Biochemist: The target is a universal stress protein from Pseudomonadota: MSTYKHILVPTDFSEHSKRAVKKALELGKLFDARLSVVHVVDYLPPTYISAQAEYTSAPKIIERATAYLATWAIEVGLEGAEQLVATGTAGREIVATAKARGADLIAIGTSGEGGIKRLLGSTTRAVMYDAPCDVLSVHCD

The starting minibinder is: SLSENFKLVRAKELIVEVDGEERRYRAEAYKDKDGELAFVLRDLNEPDDDRPYLSFYLLNPANREPFLEMIRYLLGEEVAEAFIEFEEEV

Computed backbone of the complex, before any changes:
Amino acid sequence: MSTYKHILVPTDFSEHSKRAVKKALELGKLFDARLSVVHVVDYLPPTYISAQAEYTSAPKIIERATAYLATWAIEVGLEGAEQLVATGTAGREIVATAKARGADLIAIGTSGEGGIKRLLGSTTRAVMYDAPCDVLSVHCD
Amino acid sequence: SLSENFKLVRAKELIVEVDGEERRYRAEAYKDKDGELAFVLRDLNEPDDDRPYLSFYLLNPANREPFLEMIRYLLGEEVAEAFIEFEEEV
Repeated sequence: MSTYKHILVPTDFSEHSKRAVKKALELGKLFDARLSVVHVVDYLPPTYISAQAEYTSAPKIIERATAYLATWAIEVGLEGAEQLVATGTAGREIVATAKARGADLIAIGTSGEGGIKRLLGSTTRAVMYDAPCDVLSVHCD
Repeated sequence: SLSENFKLVRAKELIVEVDGEERRYRAEAYKDKDGELAFVLRDLNEPDDDRPYLSFYLLNPANREPFLEMIRYLLGEEVAEAFIEFEEEV
């Protein structure tokens, strides 16, 4: 019998991300599915930098994001989930992570400004455009 | 905007009983360029701009049964039946 086995939960640490986590926790229990949480760190390209060593290397950025995600996961009840940090464009990295980890459902939070007129926020829209699996989007106006 | 890739094809209002209270929802089906359905639910009982919405996108048809179970769990049988109705009409 078919069931969801692996739910991926992207987060930007916002309140709408927490709403998606809450739904994912409920669905994880319903389907006996494992959960993974992913945070995507967006690089800014260097433009003009002061004389100090001004670039933070990708390993340092990932280290700090990983530590913050671990603290945040405890707060929202995801300390038992696989915790992932990626770098790049949020929508693309979420899709890539879902493929690489074999997620069969993405539970993603999005801002309410996307409502009926736009349907979705920009990250969620990108995920659904190239969706690798089923998607639940949780809106918060 | 990727909203150009989703066209509204069906809508209806639902009145369901939750904990002895009537709740009003607007259910909408959108069709993407590949013919896949996005199912959007809006809670009409909240007077404020912060009303939550849920959107569901069934990409893998093999997951139809757990997808419907998810809708039933989150929103109840009447909402799941609306999805089935929209699915049959499009």

Structural biologist: All structures and outcomes here come from computer prediction, with nothing measured in a lab.

Biochemist: What does R42Y/P52F/F67L do to the starting binder?

Structural biologist: Predicted binding stays about the same, so the start remains our baseline. In a binder loop, P52 only grazes target H139, whereas phenylalanine rests against target K23 and V138. The new Y42 just reaches target I116, and L67 gives up faint contacts with target Y4 and D134. Contacts with target A131, F31 and L105 also drop away elsewhere, so gains and losses may cancel.

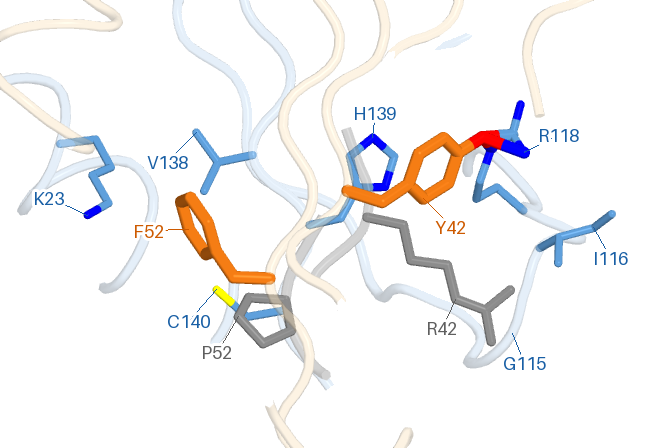
P52F and R42Y, with old side chains gray, new ones orange and target residues blue, including K23, I116, V138 and H139. Only one of the repeated predictions is pictured each time, with dashes for its possible hydrogen bonds; the discussion ignores those that don't recur across predictions.

Biochemist: What about adding negative charge with L2D/S3D/R51D?

Structural biologist: The prediction is essentially unchanged. Binder D3 turns serine's glancing contact with target R125 into a salt bridge, while D2 brushes that arginine and D51 brushes target R118. The charges are complementary, but pairing them may barely repay the cost of displacing water.

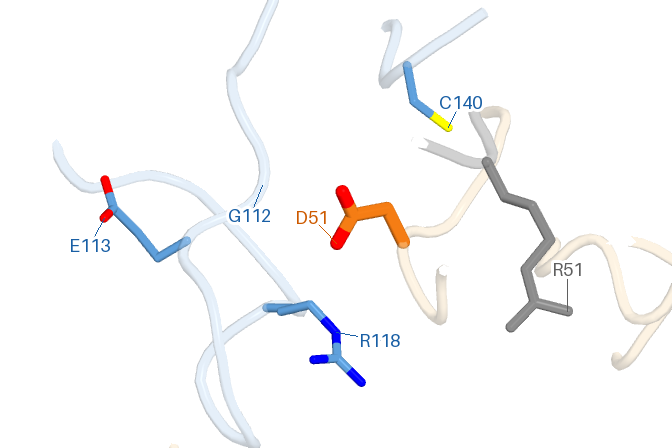
R51D near target E113, R118 and C140, with the old binder laid onto the new pose.

Biochemist: And L2I alone?

Structural biologist: It is predicted to bind more weakly. Leucine has no stable partner here, while isoleucine lies against target Y129. Elsewhere, binder Y53 gains target C140 and binder L59 loses target A131. These contacts don't readily explain the decline.

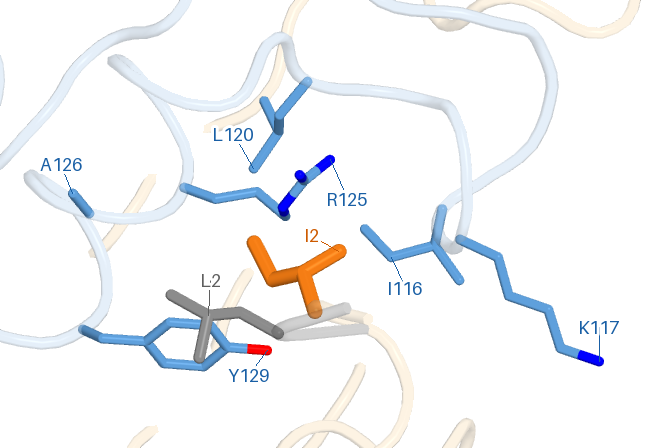
L2I beside target L120, R125 and Y129.

Biochemist: How does L2V/N60Y/E65L fare?

Structural biologist: It comes out far behind in the prediction. Binder Y60 keeps asparagine's backbone hydrogen bond to target D134, adds a bond to the backbone of target P132, and leans on that proline and neighboring C133. Neither V2 nor L65 engages the target, and binder A62 loses its hydrogen bond to target S2. The bulky ring may disturb the binder's loop, but no swap is isolated.

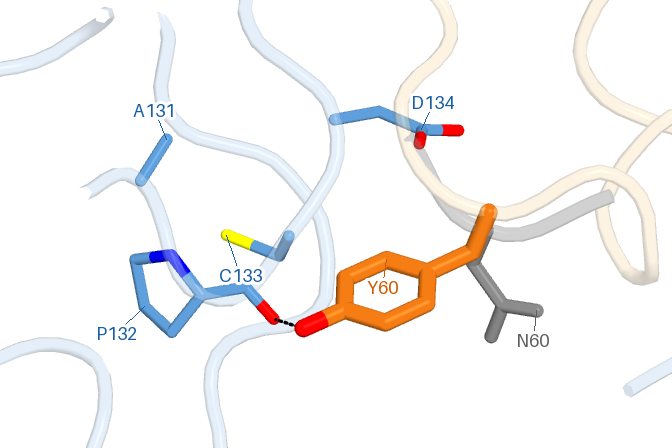
N60Y with target A131, P132, C133 and D134.

Biochemist: What happens with Y53L?

Structural biologist: Expected binding holds level. Position 53 sits in the binder's fourth strand and pairs with target H139 through a hydrogen bond between backbones, which leucine makes just as tyrosine does. The swap isn't kept.

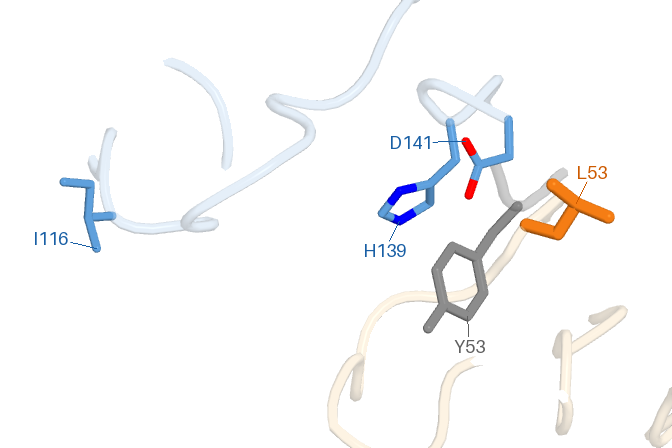
Y53L near target I116, H139 and D141.

Biochemist: And E28M/F56I/Y57R?

Structural biologist: That set is predicted to impair binding. On the same strand, binder Y57 covers a hydrophobic patch of target M128, A131 and V135. Arginine retains the backbone pairing with V135 and hydrogen-bonds to M128's backbone, but packs against M128 alone. I56 meets target L136 as phenylalanine does, and binder M28 has no target partner. Charge may suit the patch poorly, though the other swaps could contribute.

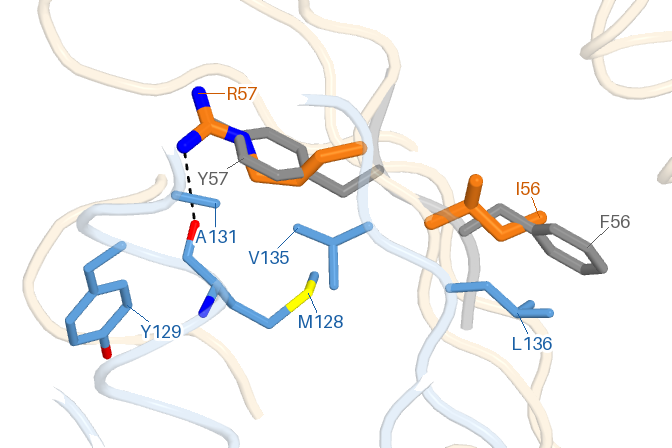
Y57R and F56I with target M128, A131, V135 and L136.

Biochemist: Where does Y57F/N63Q/P66L land?

Structural biologist: Behind the baseline in the prediction. Binder F57 lacks tyrosine's contact with target A131, and L66 lacks proline's with target F31. Q63 still hydrogen-bonds to target D134 but exchanges target S2 and Y4 for D104. The binder also shifts, and its L59 stops packing along target A131 to C133, so the cause is hard to assign.

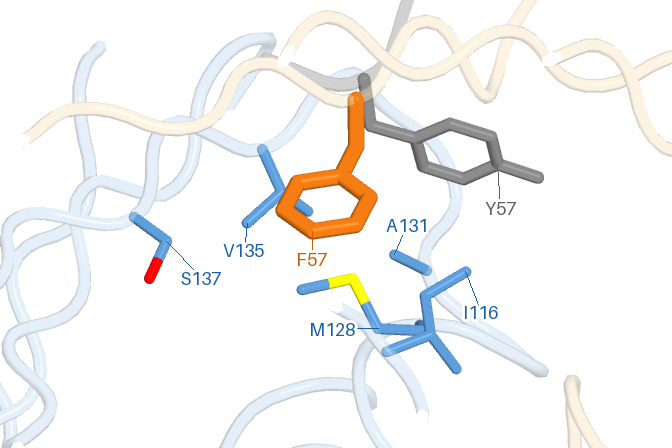
Y57F among target M128, A131 and V135.

Biochemist: What does F6Q/L59I/Y73H do?

Structural biologist: It makes little difference to predicted binding. Binder Q6 loses a faint contact with target M128. I59 keeps the backbone bond to target D134 and still lies against target A131 and C133, while H73 retains target L30 but lets go of E26. Those details appear to have some latitude.

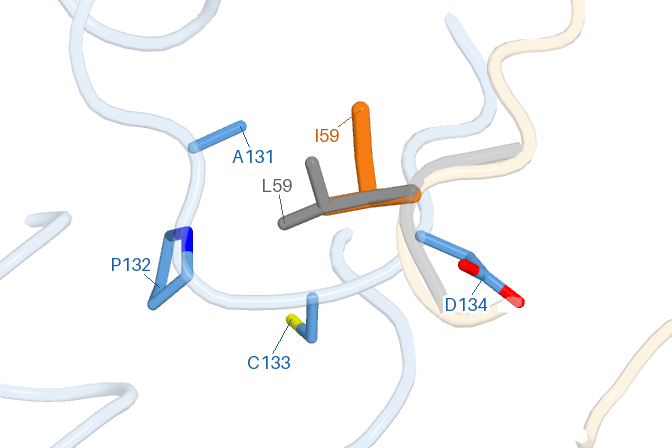
L59I alongside target A131, P132, C133 and D134.

Biochemist: And K33F?

Structural biologist: No real change is predicted. Neither lysine nor phenylalanine in this binder loop makes lasting contact with the target, so the added hydrophobic surface presumably goes unused.

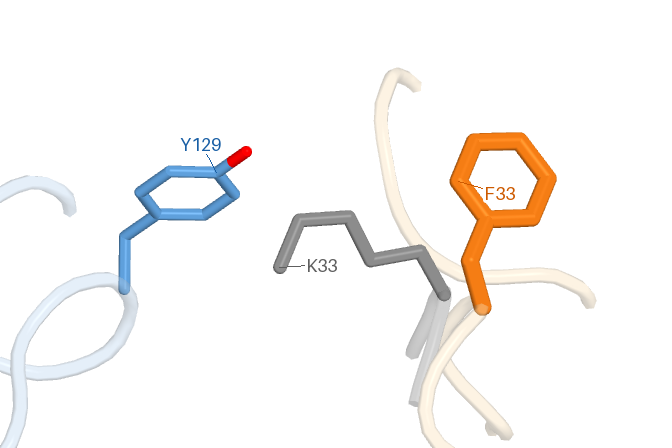
K33F with target Y129.

Biochemist: How about N63W?

Structural biologist: It is expected to be a much weaker binder. The binder's loop asparagine hydrogen-bonds to target S2 and D134 and nestles against target Y4. With tryptophan, the binder can't be placed reliably, so its contacts are unknown. A large ring probably cannot replace a small amide in this polar junction.

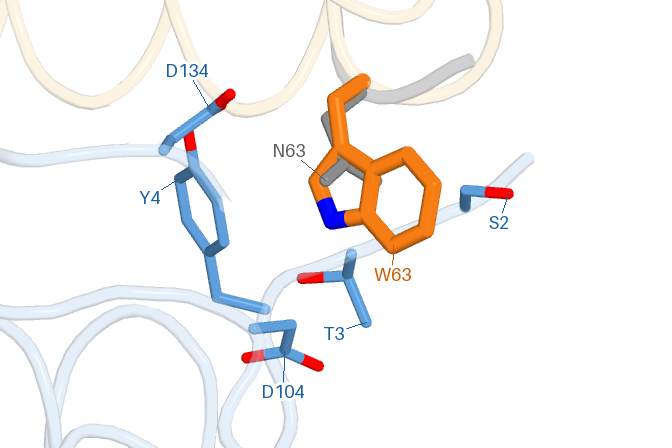
N63W with target S2, Y4, D104 and D134.

Biochemist: What comes of F67T?

Structural biologist: It is predicted to weaken binding greatly. F67, in the binder's first helix, only skims target Y4 and D134. Threonine gains a hydrogen bond to Y4, yet binder M70 loses target L105 and L136. Since leucine is tolerated in the first round's combination, a sizable hydrophobic residue here may help seat the helix.

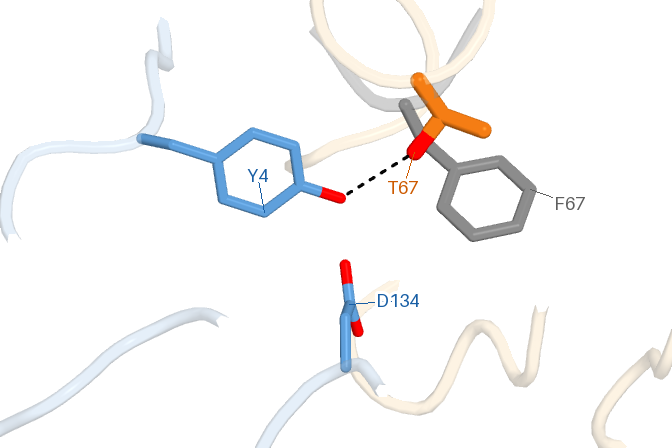
F67T near target Y4 and D134.

Biochemist: And L2I/F56Q/F67V together?

Structural biologist: They fall far behind in the prediction. Binder I2 gains a backbone bond with target M128 and contact with Y129, while V67 remains marginal to the interface. Q56 abandons phenylalanine's packing against target L136. The binder moves, and its S55 loses backbone pairing with target S137. Disrupted strand pairing is a plausible cause, though any of these swaps could contribute.

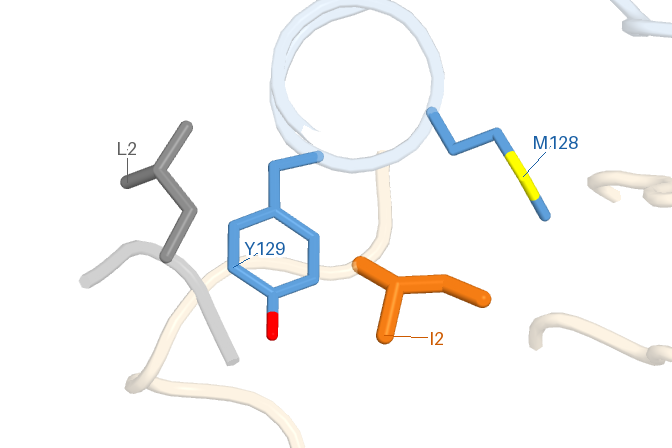
L2I by target M128 and Y129, with the old binder laid onto the new pose.

Biochemist: What is the effect of E69M?

Structural biologist: The design is predicted to bind more weakly. On the binder's first helix, glutamate rests against target F31, and methionine reaches target L30 as well. However, neighboring binder M70 loses target L105 and L136, as it does with F67T. The new contact may come at the expense of more useful packing.

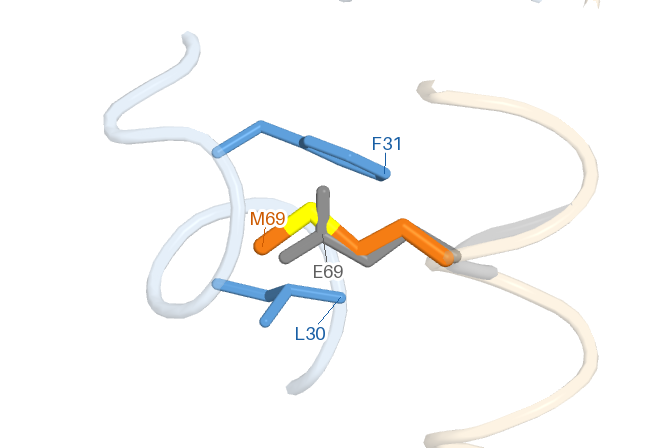
E69M beside target L30 and F31.

Biochemist: And Y73D, further along that helix?

Structural biologist: It comes out about even in the prediction. Aspartate touches target E26 and L30 as tyrosine does, despite bringing its negative charge close to E26. Together with the earlier histidine, this suggests a permissive position.

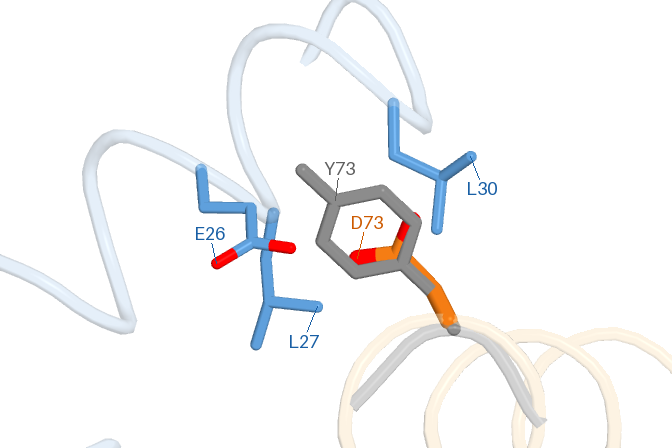
Y73D with target E26, L27 and L30.

Biochemist: How does Y57E compare with the baseline?

Structural biologist: It is predicted to bind far more weakly. Backbone pairing with target V135 survives, but the side chain packs only against target M128, losing A131 and V135. This single swap points to the side chain itself: a carboxylate is probably a poor cover for that hydrophobic patch.

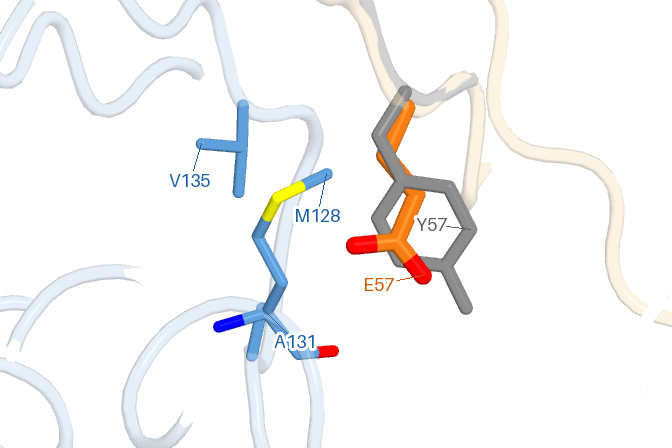
Y57E among target M128, A131 and V135.

Biochemist: What about I84E?

Structural biologist: It is predicted to improve binding and becomes the baseline. Neither residue at this site in the binder's second helix contacts the target steadily. Elsewhere, binder F56 gains target L105, D134 and V135, while binder L54, Y57 and L59 lose packing with target V138, V135 and A131, respectively. The effect seems indirect, and the contacts don't reveal its cause.

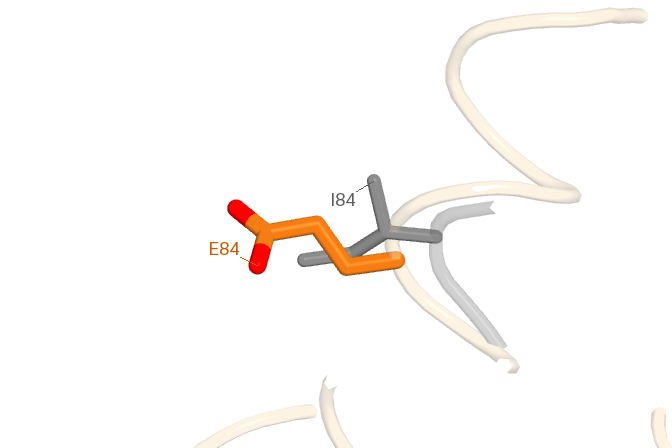
I84E, with no target residue close enough to be drawn.

Biochemist: On that background, what does Y53F do?

Structural biologist: It is predicted to impair binding, so it is dropped. The backbone bond to target H139 persists without tyrosine's hydroxyl, though binder R51 no longer rests against that histidine. Why phenylalanine costs something when leucine is neutral on the earlier baseline is unclear.

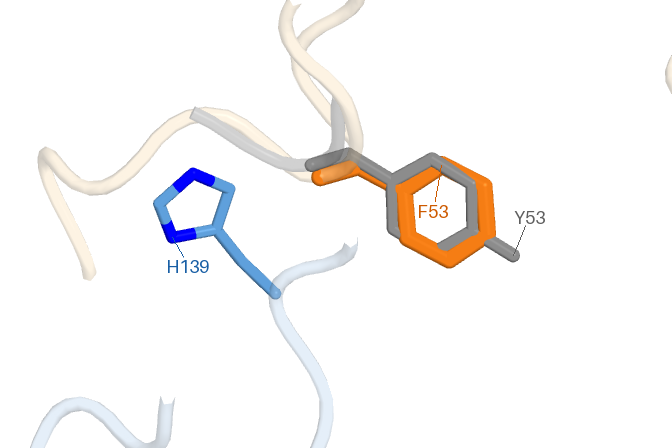
Y53F next to target H139.

Biochemist: And Y53Q/L54Q/S55N?

Structural biologist: This design is predicted to bind more tightly, and the swaps join I84E in the baseline. Binder Q53 and N55 preserve backbone pairing with target H139 and S137, and Q53 now also lies against H139. Position 54 moves from target L136 to K23. As the binder shifts, its D49 forms a salt bridge with target R19, and its S3 and P52 meet target Y129 and K23, while its R51 and F56 shed some contacts. Polar amides may favor this new seating, but the credit belongs to the set.

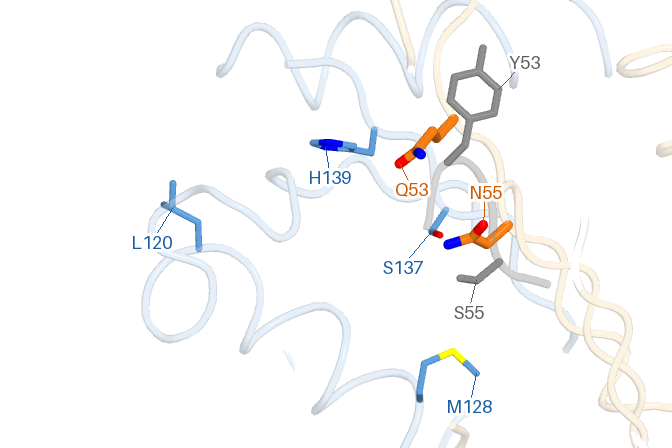
Y53Q and S55N with target L120, M128, S137 and H139.

Biochemist: What does P47S change?

Structural biologist: Predicted binding is much the same, so proline stays. Both residues in this binder loop touch target C140. Serine adds a hydrogen bond to the backbone of target D141, perhaps worth little in competition with water.

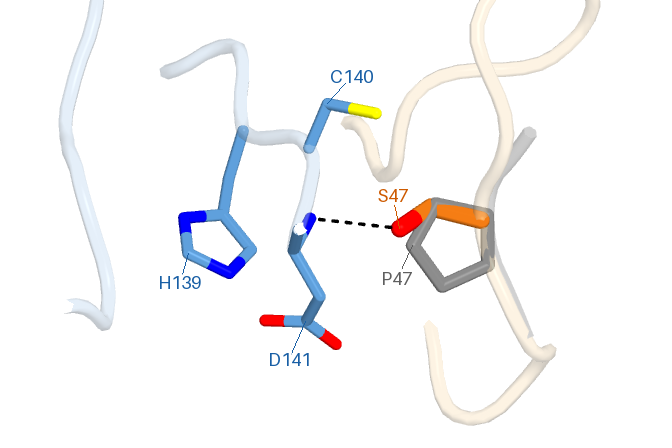
P47S near target H139, C140 and D141.

Biochemist: Which design is best overall?

Structural biologist: The one carrying Y53Q/L54Q/S55N/I84E, which has a confidently modelled interface and is predicted to bind far more tightly than the start: SLSENFKLVRAKELIVEVDGEERRYRAEAYKDKDGELAFVLRDLNEPDDDRPQQNFYLLNPANREPFLEMIRYLLGEEVAEAFEEFEEEV

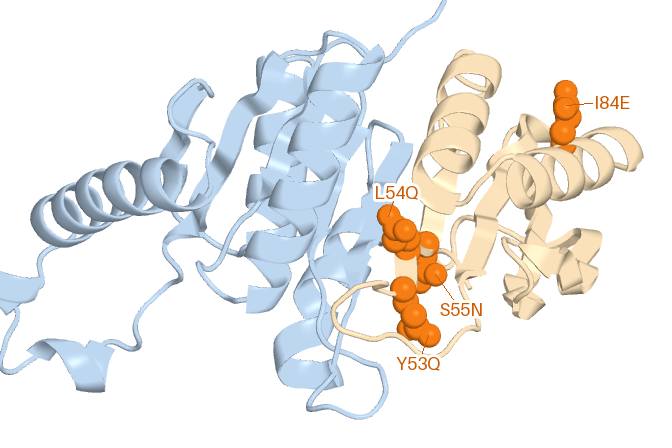
The whole final complex, with the target pale blue, the binder pale orange and side chains that differ from the start as orange spheres.

Biochemist: So what does this target want from a binder?

Structural biologist: The predictions favor a strand whose backbone, at binder positions 53, 55 and 57, pairs with target H139, S137 and V135. Amide side chains at 53 to 55 suit it as a group, followed by aromatic F56 against target L136 and Y57 over target M128 and V135. In the next loop, they favor a compact asparagine at 63, bonded to target D134, which also holds the backbone of binder L59 and N60.

The binder's first helix supplies nonpolar packing, with P66, M70 and L74 covering target Y4, L27, F31 and L105, apparently supported by a large hydrophobic residue at 67. Binder position 73 is forgiving, and glutamate is favored over isoleucine at 84, away from the interface.

The predictions argue against charge at binder position 57, especially negative, and against tryptophan at 63, small branched residues at 67, methionine at 69, isoleucine at 2 and phenylalanine at 53. An added contact seldom helps predicted binding by itself, particularly when the strand pairing or the packing around binder M70 gives way.